Client: The target is the ancillary SecYEG translocon subunit from Pseudomonadota.

Target sequence: MNEYETEEQQVAALKKWWKENSSTLIIGLLIGVSALYGWRYYAEQNNVHAVQASDLYMQIAQSVTLQTIDDKTLDINNKLINDYSDTPYAALSSLALAKYEYEKNNIENAAAQLELAIKHANEDTVKQIARLRLIRIYIEQKKYTEAETILNSEHDSAYDAQFAELKGDVYSAQGNLAQARVAYDEAIKLQGFSASKWLKLKRQNLGA

Starting nanobody, numbered sequentially along the chain: EVQLVESGGGLVQAGGSLRLSCVASGIGANLFFMAWYRQPPGNERDWVATILGGVTAYADSVKGRFTVSRDNAKNTLYLQMNSLEPEDTATYYCWDALELIWGQGTLVTVSS

In silico complex, binder last:
């Protein structure tokens, strides 16, 4: 052991701190969810179902954050989907798992979770976020027909700029550069001064 | 990726007011499911307030004094803190419960 005792002591102390404080972080997340439940105390019976779903979602969120997905986590996700699909937490759980799967480079699993999120979304915001992410995954998989199917679906005008940018991405990936330029120009116009540097760079890379 | 940046913390006298901001940036940034937490010095991180869709909820210790709001055009979450007490001294964090990311925090010190 080289500077082992100092470096190993520092690493060991950090690992001990994480072990000791991961329970604290878990409790903190659960308290946050339970405090939503406490806000609902005087509306008691109507809120019990939603609070239960919220508690289950926070366990999923913790597992994704800590990168500790196991069979218990998957059972909780199945329970949310089967018993709590009337709450936003079922679709949110699928979004969280899709993020985990994507970060692990499990692209097919990430797509499957995004499809579940779309299927179970009962809030338009969650549905459209899942659609935007799924389009990106379909582009990576070169599944351009599947991406275009989503892009041609109706959406709230609040998402027009993001859909236009993704349409540009699909056209660019297909080599349809003229159409890609048109779609990117529309996205930039819709975002105005807020258009990202990355979007502008993608447009510039296509030329005139 | 989505990033969260809090601001607006500082030193304030008891009874005073302060407004914290949390700016969400990056592709896909949204304020659908957001929360404020605080970590008092030497203590655990405590929940303060949540907004999910259009519904807000508050911890009992801040109810009536703190108000969470958002400006979707600016992708900014706000925490208006009124009638501040020394017990409100903490580092305040915003958390995106959909993206599962934390901001870096902003320190609020309430003096007697």
């Amino acid at each position: 052991m080289n500077e082992y005792e100092t470096e190993e002591q520092q690493v060991a102390a950090l690992k001990k701190w994480w072990k000791e404080n991961s329970s604290t972080l878990i409790i903190g997340l659960l308290i946050g969810v339970s405090a939503l439940y406490g806000w609902r105390y005087y509306a008691e019976q109507n809120n019990v179902h939603a609070v239960q779903a919220s508690d289950l979602y926070m366990q999923i969120a913790q597992s994704v954050t800590l990168q500790t997905i196991d069979d218990k986590t998957l059972d909780i996700n199945n329970k949310l989907i089967n018993d709590y699909s009337d709450t936003p937490y079922a679709a949110l759980s699928s979004l969280a798992l899709a993020k985990y799967e994507y970060e692990k480079n499990n692209i097919e699993n990430a797509a499957a979770q995004l499809e579940l999120a779309i299927k179970h979304a009962n809030e338009d915001t969650v549905k459209q976020i899942a659609r935007l992410r799924l389009i990106r995954i379909y582009i990576e998989q070169k599944k351009y027909t599947e991406a275009e199917t989503i892009l041609n679906s109706e959406h709230d005008s609040a998402y027009d700029a993001q859909f236009a940018e993704l349409k540009g991405d699909v056209y660019s990936a297909q080599g349809n550069l003229a159409q890609a330029r048109v779609a990117y120009d529309e996205a930039i116009k819709l975002q105005g001064f807020s258009a990202s540097k990355w979007l502008k760079l993608k447009r510039q890379n296509l030329g005139a | 990726e989505v990033q969260l940046v809090e601001s607006g913390g500082g030193l304030v006298q008891a009874g005073g007011s302060l407004r914290l901001s949390c700016v969400a940036s990056g592709i896909g940034a949204n304020l659908f499911f957001m929360a404020w937490y605080r970590q008092p010095p030497g203590n655990e991180r405590d929940w303060v307030a949540t907004i999910l869709g259009g519904v807000t909820a508050y911890a009992d210790s801040v109810k009536g004094r703190f108000t969470v709001s958002r400006d979707n055009a600016k992708n900014t979450l706000y925490l208006q803190m009124n009638s501040l007490e020394p017990e409100d001294t903490a580092t305040y964090y915003c958390w995106d419960a959909l993206e599962l990311i934390w901001g870096q925090g902003t320190l609020v010190t309430v003096s007697s």

Consultant: All structures and binding outcomes here are computed predictions, and none has been measured.

Client: The first trial is L100→Q in the binder's CDR3, where leucine rests against target A61 and V64. What happens?

Consultant: The model makes binding far less likely and finds no reliable pose. A polar amide probably suits that small hydrophobic patch poorly, so the starting design remains the parent.

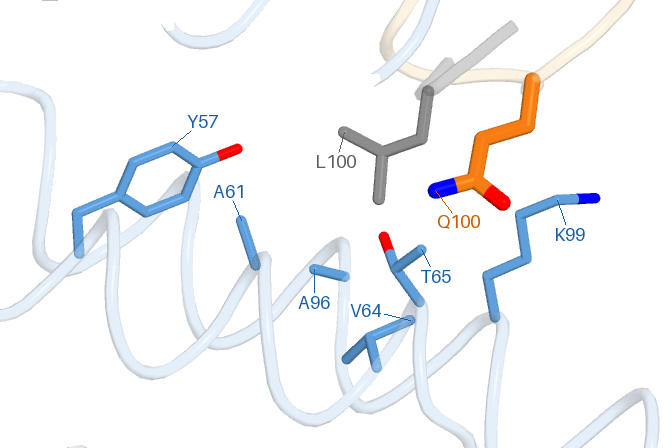
L100→Q near target A61 and V64, with the old side chain gray, the new one orange and target residues blue. Dashes in these pictures mark polar contacts in a single prediction; only those that persist from model to model count as bonds in the text.

Client: What about N30→V with F32→E in CDR1? N30 lies against target I129, and F32 against target E123, T125 and V126.

Consultant: Predicted binding is about as likely as before, and the parent stays. The binder sits differently, with V30 making no lasting contact and E32 keeping only T125. The rearrangement may offset the lost packing.

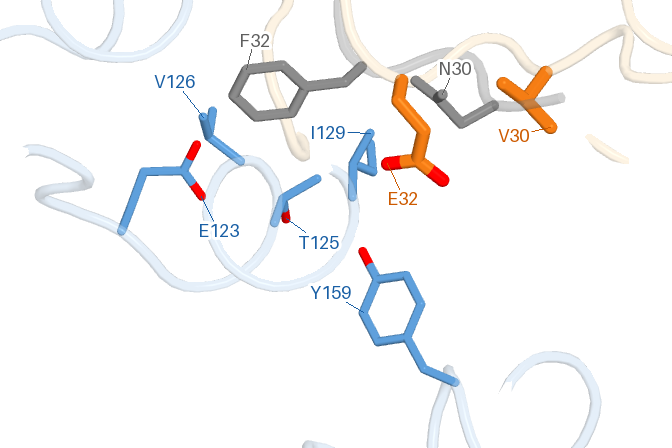
N30→V and F32→E near target E123, T125, V126 and I129.

Client: And N30→L alone, again replacing the asparagine against target I129?

Consultant: This design is much less likely to bind, by the model, and has no dependable pose. Leucine beside isoleucine sounds compatible, and the contacts don't explain the loss.

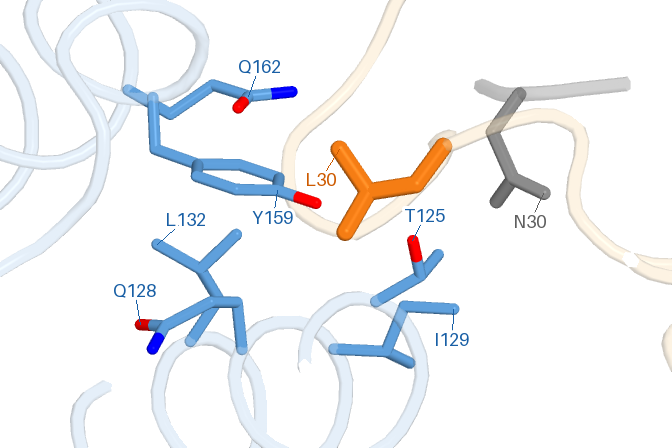
N30→L near target T125, Q128 and I129.

Client: In CDR2, V55 leans on target W39, while T56 has no stable contact. How do V55→Y and T56→N fare?

Consultant: The predicted chance of binding falls. Y55 only grazes target G38, N56 stays unengaged, and the pose shifts, with binder L98 losing target L95. The larger ring may not fit where valine does, though either mutation could be responsible.

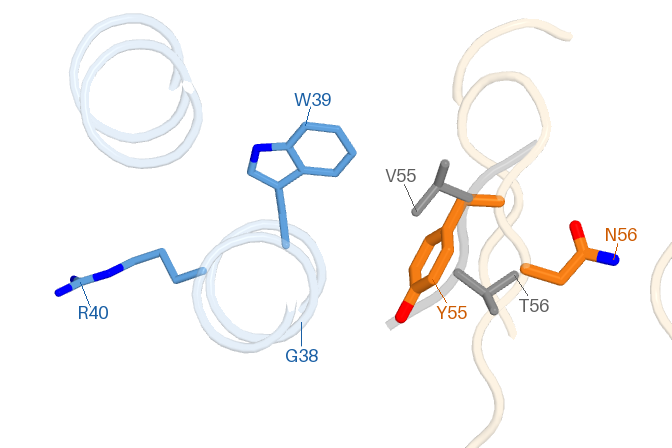
V55→Y and T56→N near target G38, W39 and R40.

Client: Next is T50→L with L98→I. T50 has no regular target partner, and L98 in CDR3 nestles against target L92, L95 and I129.

Consultant: The model sees little difference, so neither is kept. L50 stays out of contact, while I98 holds L92 and I129 but not L95. A similarly sized aliphatic side chain seems acceptable there.

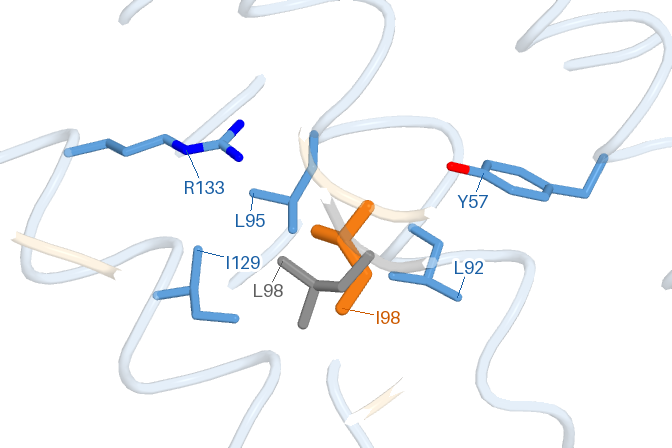
L98→I near target L92, L95 and I129.

Client: What about L98→F with E99→Q? Beside that leucine, E99 forms a salt bridge with target R133 and a backbone hydrogen bond to target K99.

Consultant: Binding becomes far less likely in the prediction, with no convincing pose. The ring may crowd the leucine's site, and glutamine lacks the charge for the salt bridge, but this trial cannot separate those effects.

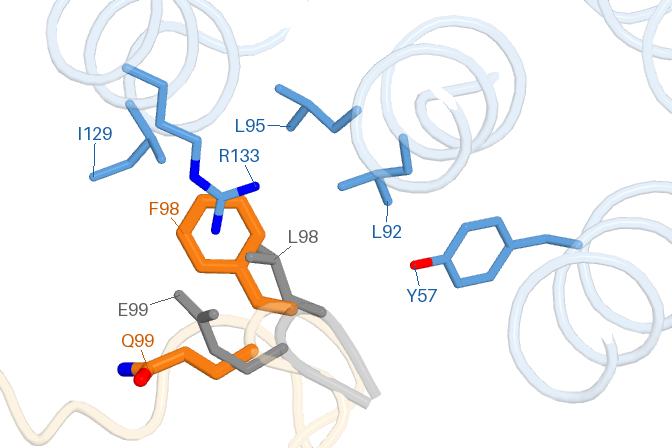
L98→F and E99→Q near target L92, L95, I129 and R133.

Client: Suppose T50→S comes with L52→Q, replacing the uncommitted threonine and a leucine that lies against target Y89?

Consultant: The pair is less likely to bind, by the model, and no clear pose emerges. Losing hydrophobic cover on the tyrosine is a plausible cause, although the serine may contribute.

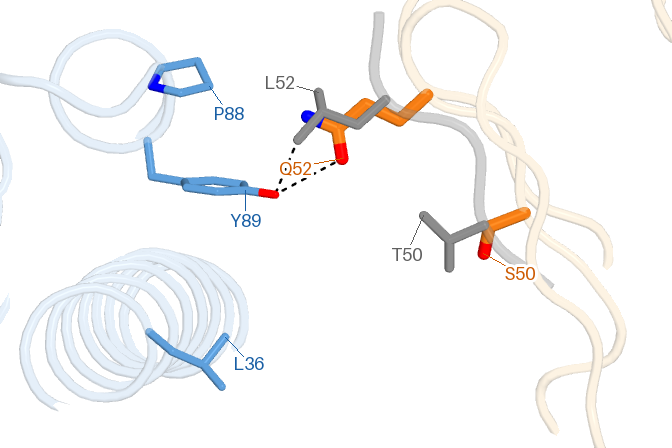
T50→S and L52→Q near target P88 and Y89.

Client: Now F32→I with T56→G. The phenylalanine covers target E123, T125 and V126, and the threonine has no lasting contact.

Consultant: The modelled likelihood of binding drops sharply, and the pose is uncertain. Glutamate is tolerated at 32 alongside N30→V, so losing the ring is an incomplete explanation. Isoleucine's shape or a loop loosened by glycine might matter.

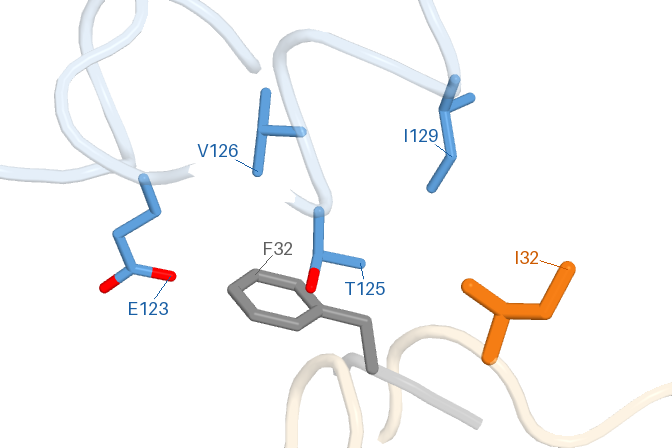
F32→I near target E123, T125 and V126.

Client: What does L98→W do alone, at the site against target L92, L95 and I129?

Consultant: It leaves the binder far less likely to bind, according to the model, which cannot place it confidently. As a lone mutation, it gives more direct evidence that this hydrophobic site has limited room.

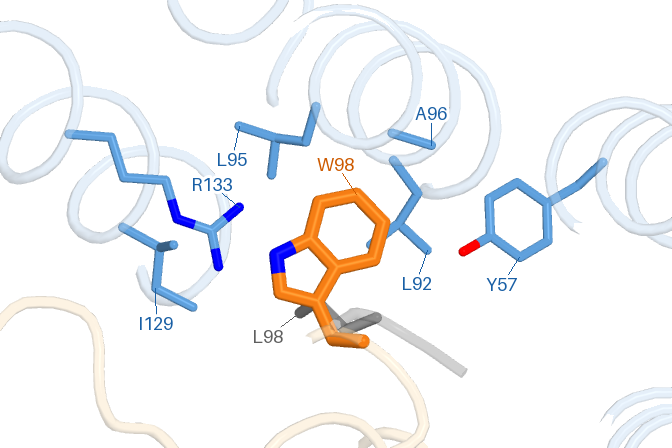
L98→W near target L92, L95 and I129.

Client: And F33→K with T50→R? F33 in CDR1 packs against target Y57, M58, Y89 and L92, while T50 has no firm contact.

Consultant: The prediction turns less favorable for binding. K33 keeps L92 and forms a salt bridge with target E123, and R50 brushes target A50, V51, S54 and Y89. The pose shifts, and binder L98 loses target L95. The new charge pair apparently cannot replace broad aromatic packing, though arginine may share the blame.

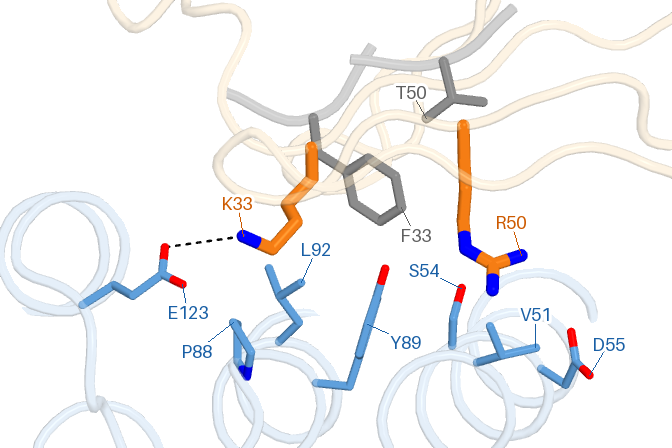
F33→K and T50→R near target V51, S54, Y89, L92 and E123.

Client: How about F32→G with T50→N, removing the ring from target E123, T125 and V126 and changing the same free threonine?

Consultant: By the model, the chance of binding hardly moves, and the parent stands. In a different pose, G32 has no stable contact and N50 just reaches target Y89. The ring seems dispensable when the binder can settle another way.

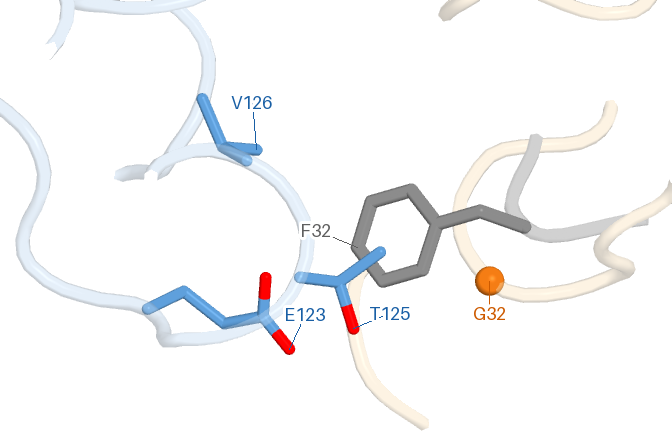
F32→G near target E123, T125 and V126.

Client: Then F33→M with A97→I? F33 sits among target Y57, M58, Y89 and L92, and A97 in CDR3 hydrogen-bonds through its backbone to Y57.

Consultant: Binding is predicted to be less likely, with no trustworthy pose. Methionine may fill the ring's space poorly, or isoleucine may crowd the backbone's approach.

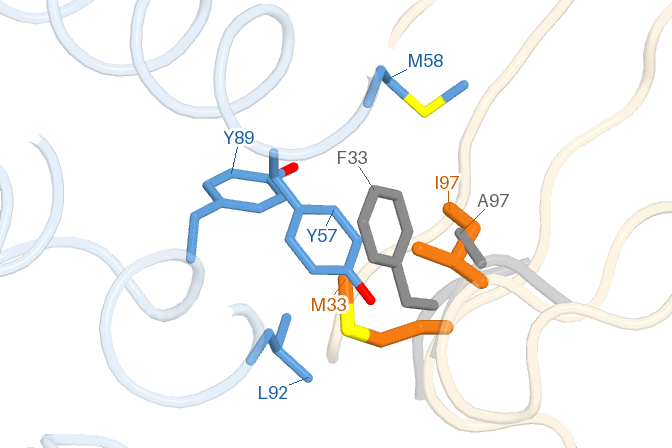
F33→M and A97→I near target Y57, M58, Y89 and L92.

Client: What of Y58→T with I101→P? Binder Y58 in CDR2 has no consistent contact, and I101 in CDR3 only skims target K99.

Consultant: The model rates binding less likely and settles on no pose. Such sparse contacts explain little, though proline could distort the loop next to binder L100.

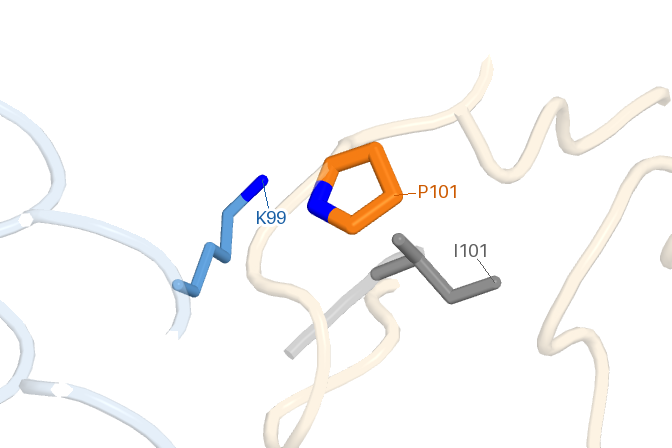
I101→P near target K99.

Client: And A97→G, at the alanine whose backbone bonds to target Y57?

Consultant: This one is more likely to bind, by the model, and becomes the parent. G97 keeps the hydrogen bond while the pose shifts. That bond needs no side chain, and dropping the methyl may let the loop settle more comfortably.

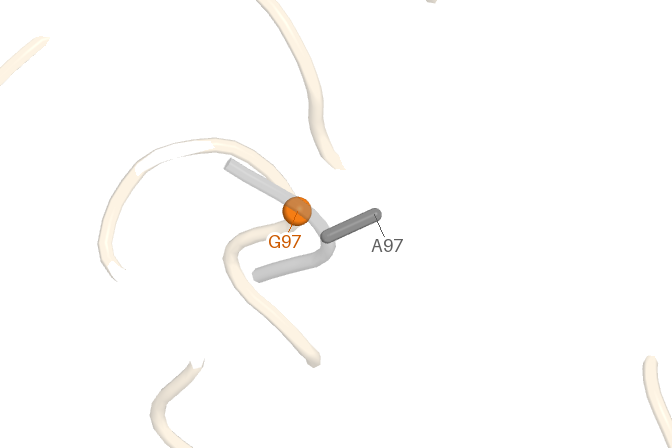
A97→G, with no target residue close enough to be drawn.

Client: On that parent, what about L98→W with E99→Q? L98 touches target L92, L95 and I129, and E99 bonds to target R133 and K99.

Consultant: Predicted binding is much less likely, and no pose is reliable, so both are dropped. Tryptophan appears too bulky even beside glycine. Since it is damaging alone, the cost of losing the glutamate stays unknown.

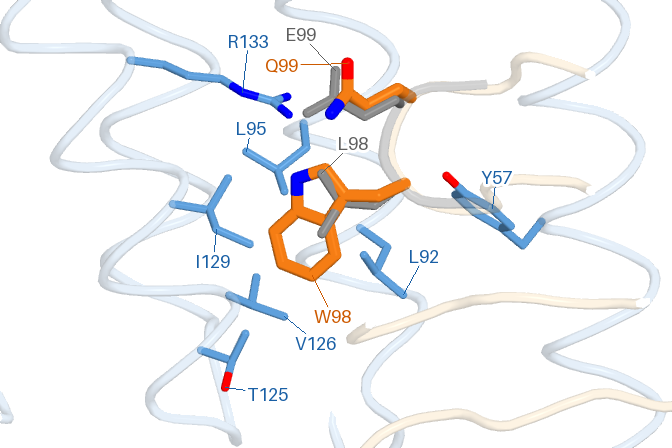
L98→W and E99→Q laid onto the parent's pose, near target L92, L95, I129 and R133.

Client: Next comes G54→D with L98→I. G54 in CDR2 has no steady partner, and L98 again meets target L92, L95 and I129.

Consultant: The modelled chance of binding rises, and both mutations join the parent. D54 makes no lasting contact, and I98 touches just L92. Binder W95 gains target A61, while binder E99 loses its backbone bond to target K99. CDR3 may be reseating, but neither mutation can take the credit alone.

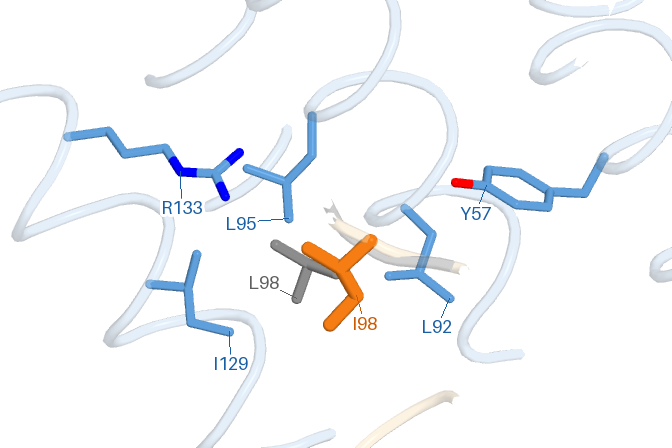
L98→I near target L92, L95 and I129.

Client: And T56→I with A57→S, two CDR2 positions without stable target contacts?

Consultant: The model finds binding more likely, making this the new parent. Neither new residue engages the target steadily, so the contacts don't explain the gain. An effect on loop shape is possible.

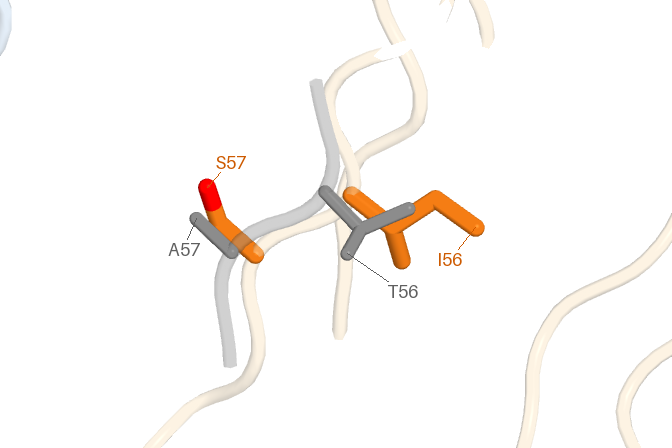
T56→I and A57→S, with no target residue close enough to be drawn.

Client: Which design is best overall?

Consultant: That last one, carrying G54→D, T56→I, A57→S, A97→G and L98→I. It has a confidently predicted interface and is far more likely to bind than the start, by the model.

Final sequence: EVQLVESGGGLVQAGGSLRLSCVASGIGANLFFMAWYRQPPGNERDWVATILGDVISYADSVKGRFTVSRDNAKNTLYLQMNSLEPEDTATYYCWDGIELIWGQGTLVTVSS

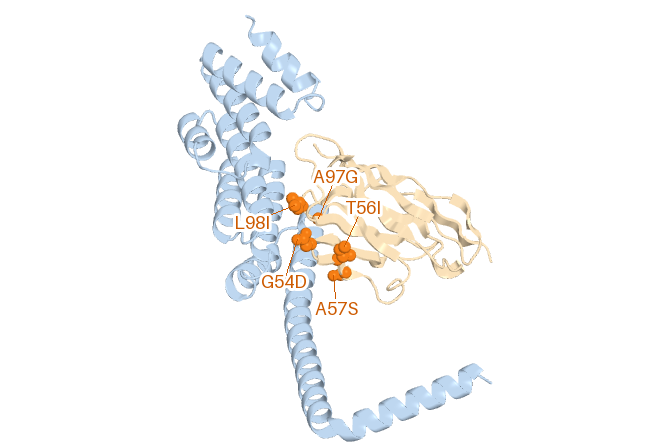
The final complex, with the target pale blue, the binder pale orange and side chains differing from the start as orange spheres.

Client: So what does this target want from a binder?

Consultant: The predictions favor compact hydrophobic packing on its helices, largely from CDR3. In the final model, binder L100 meets target A61, V64, A96 and K99, binder I98 meets target L92 and I129, and binder W95 meets target M58 and A61. Glycine is preferred at binder 97, whose backbone bonds to target Y57. Binder E99 pairs with target R133, although its value is never tested alone.

Outside CDR3, they support keeping binder F33 against target Y57, Y89 and L92, and binder L52 against target P88 and Y89, on evidence from paired mutations. Binder F32 covers target E123, T125 and V126 but appears more replaceable. Binder D54, I56 and S57 accompany predicted gains without steady contacts.

The clearest things to avoid are glutamine at binder 100, large aromatic rings at 98 and leucine at 30. More tentatively, the predictions also disfavor trading hydrophobic contacts at 33 and 52 for charged or polar ones.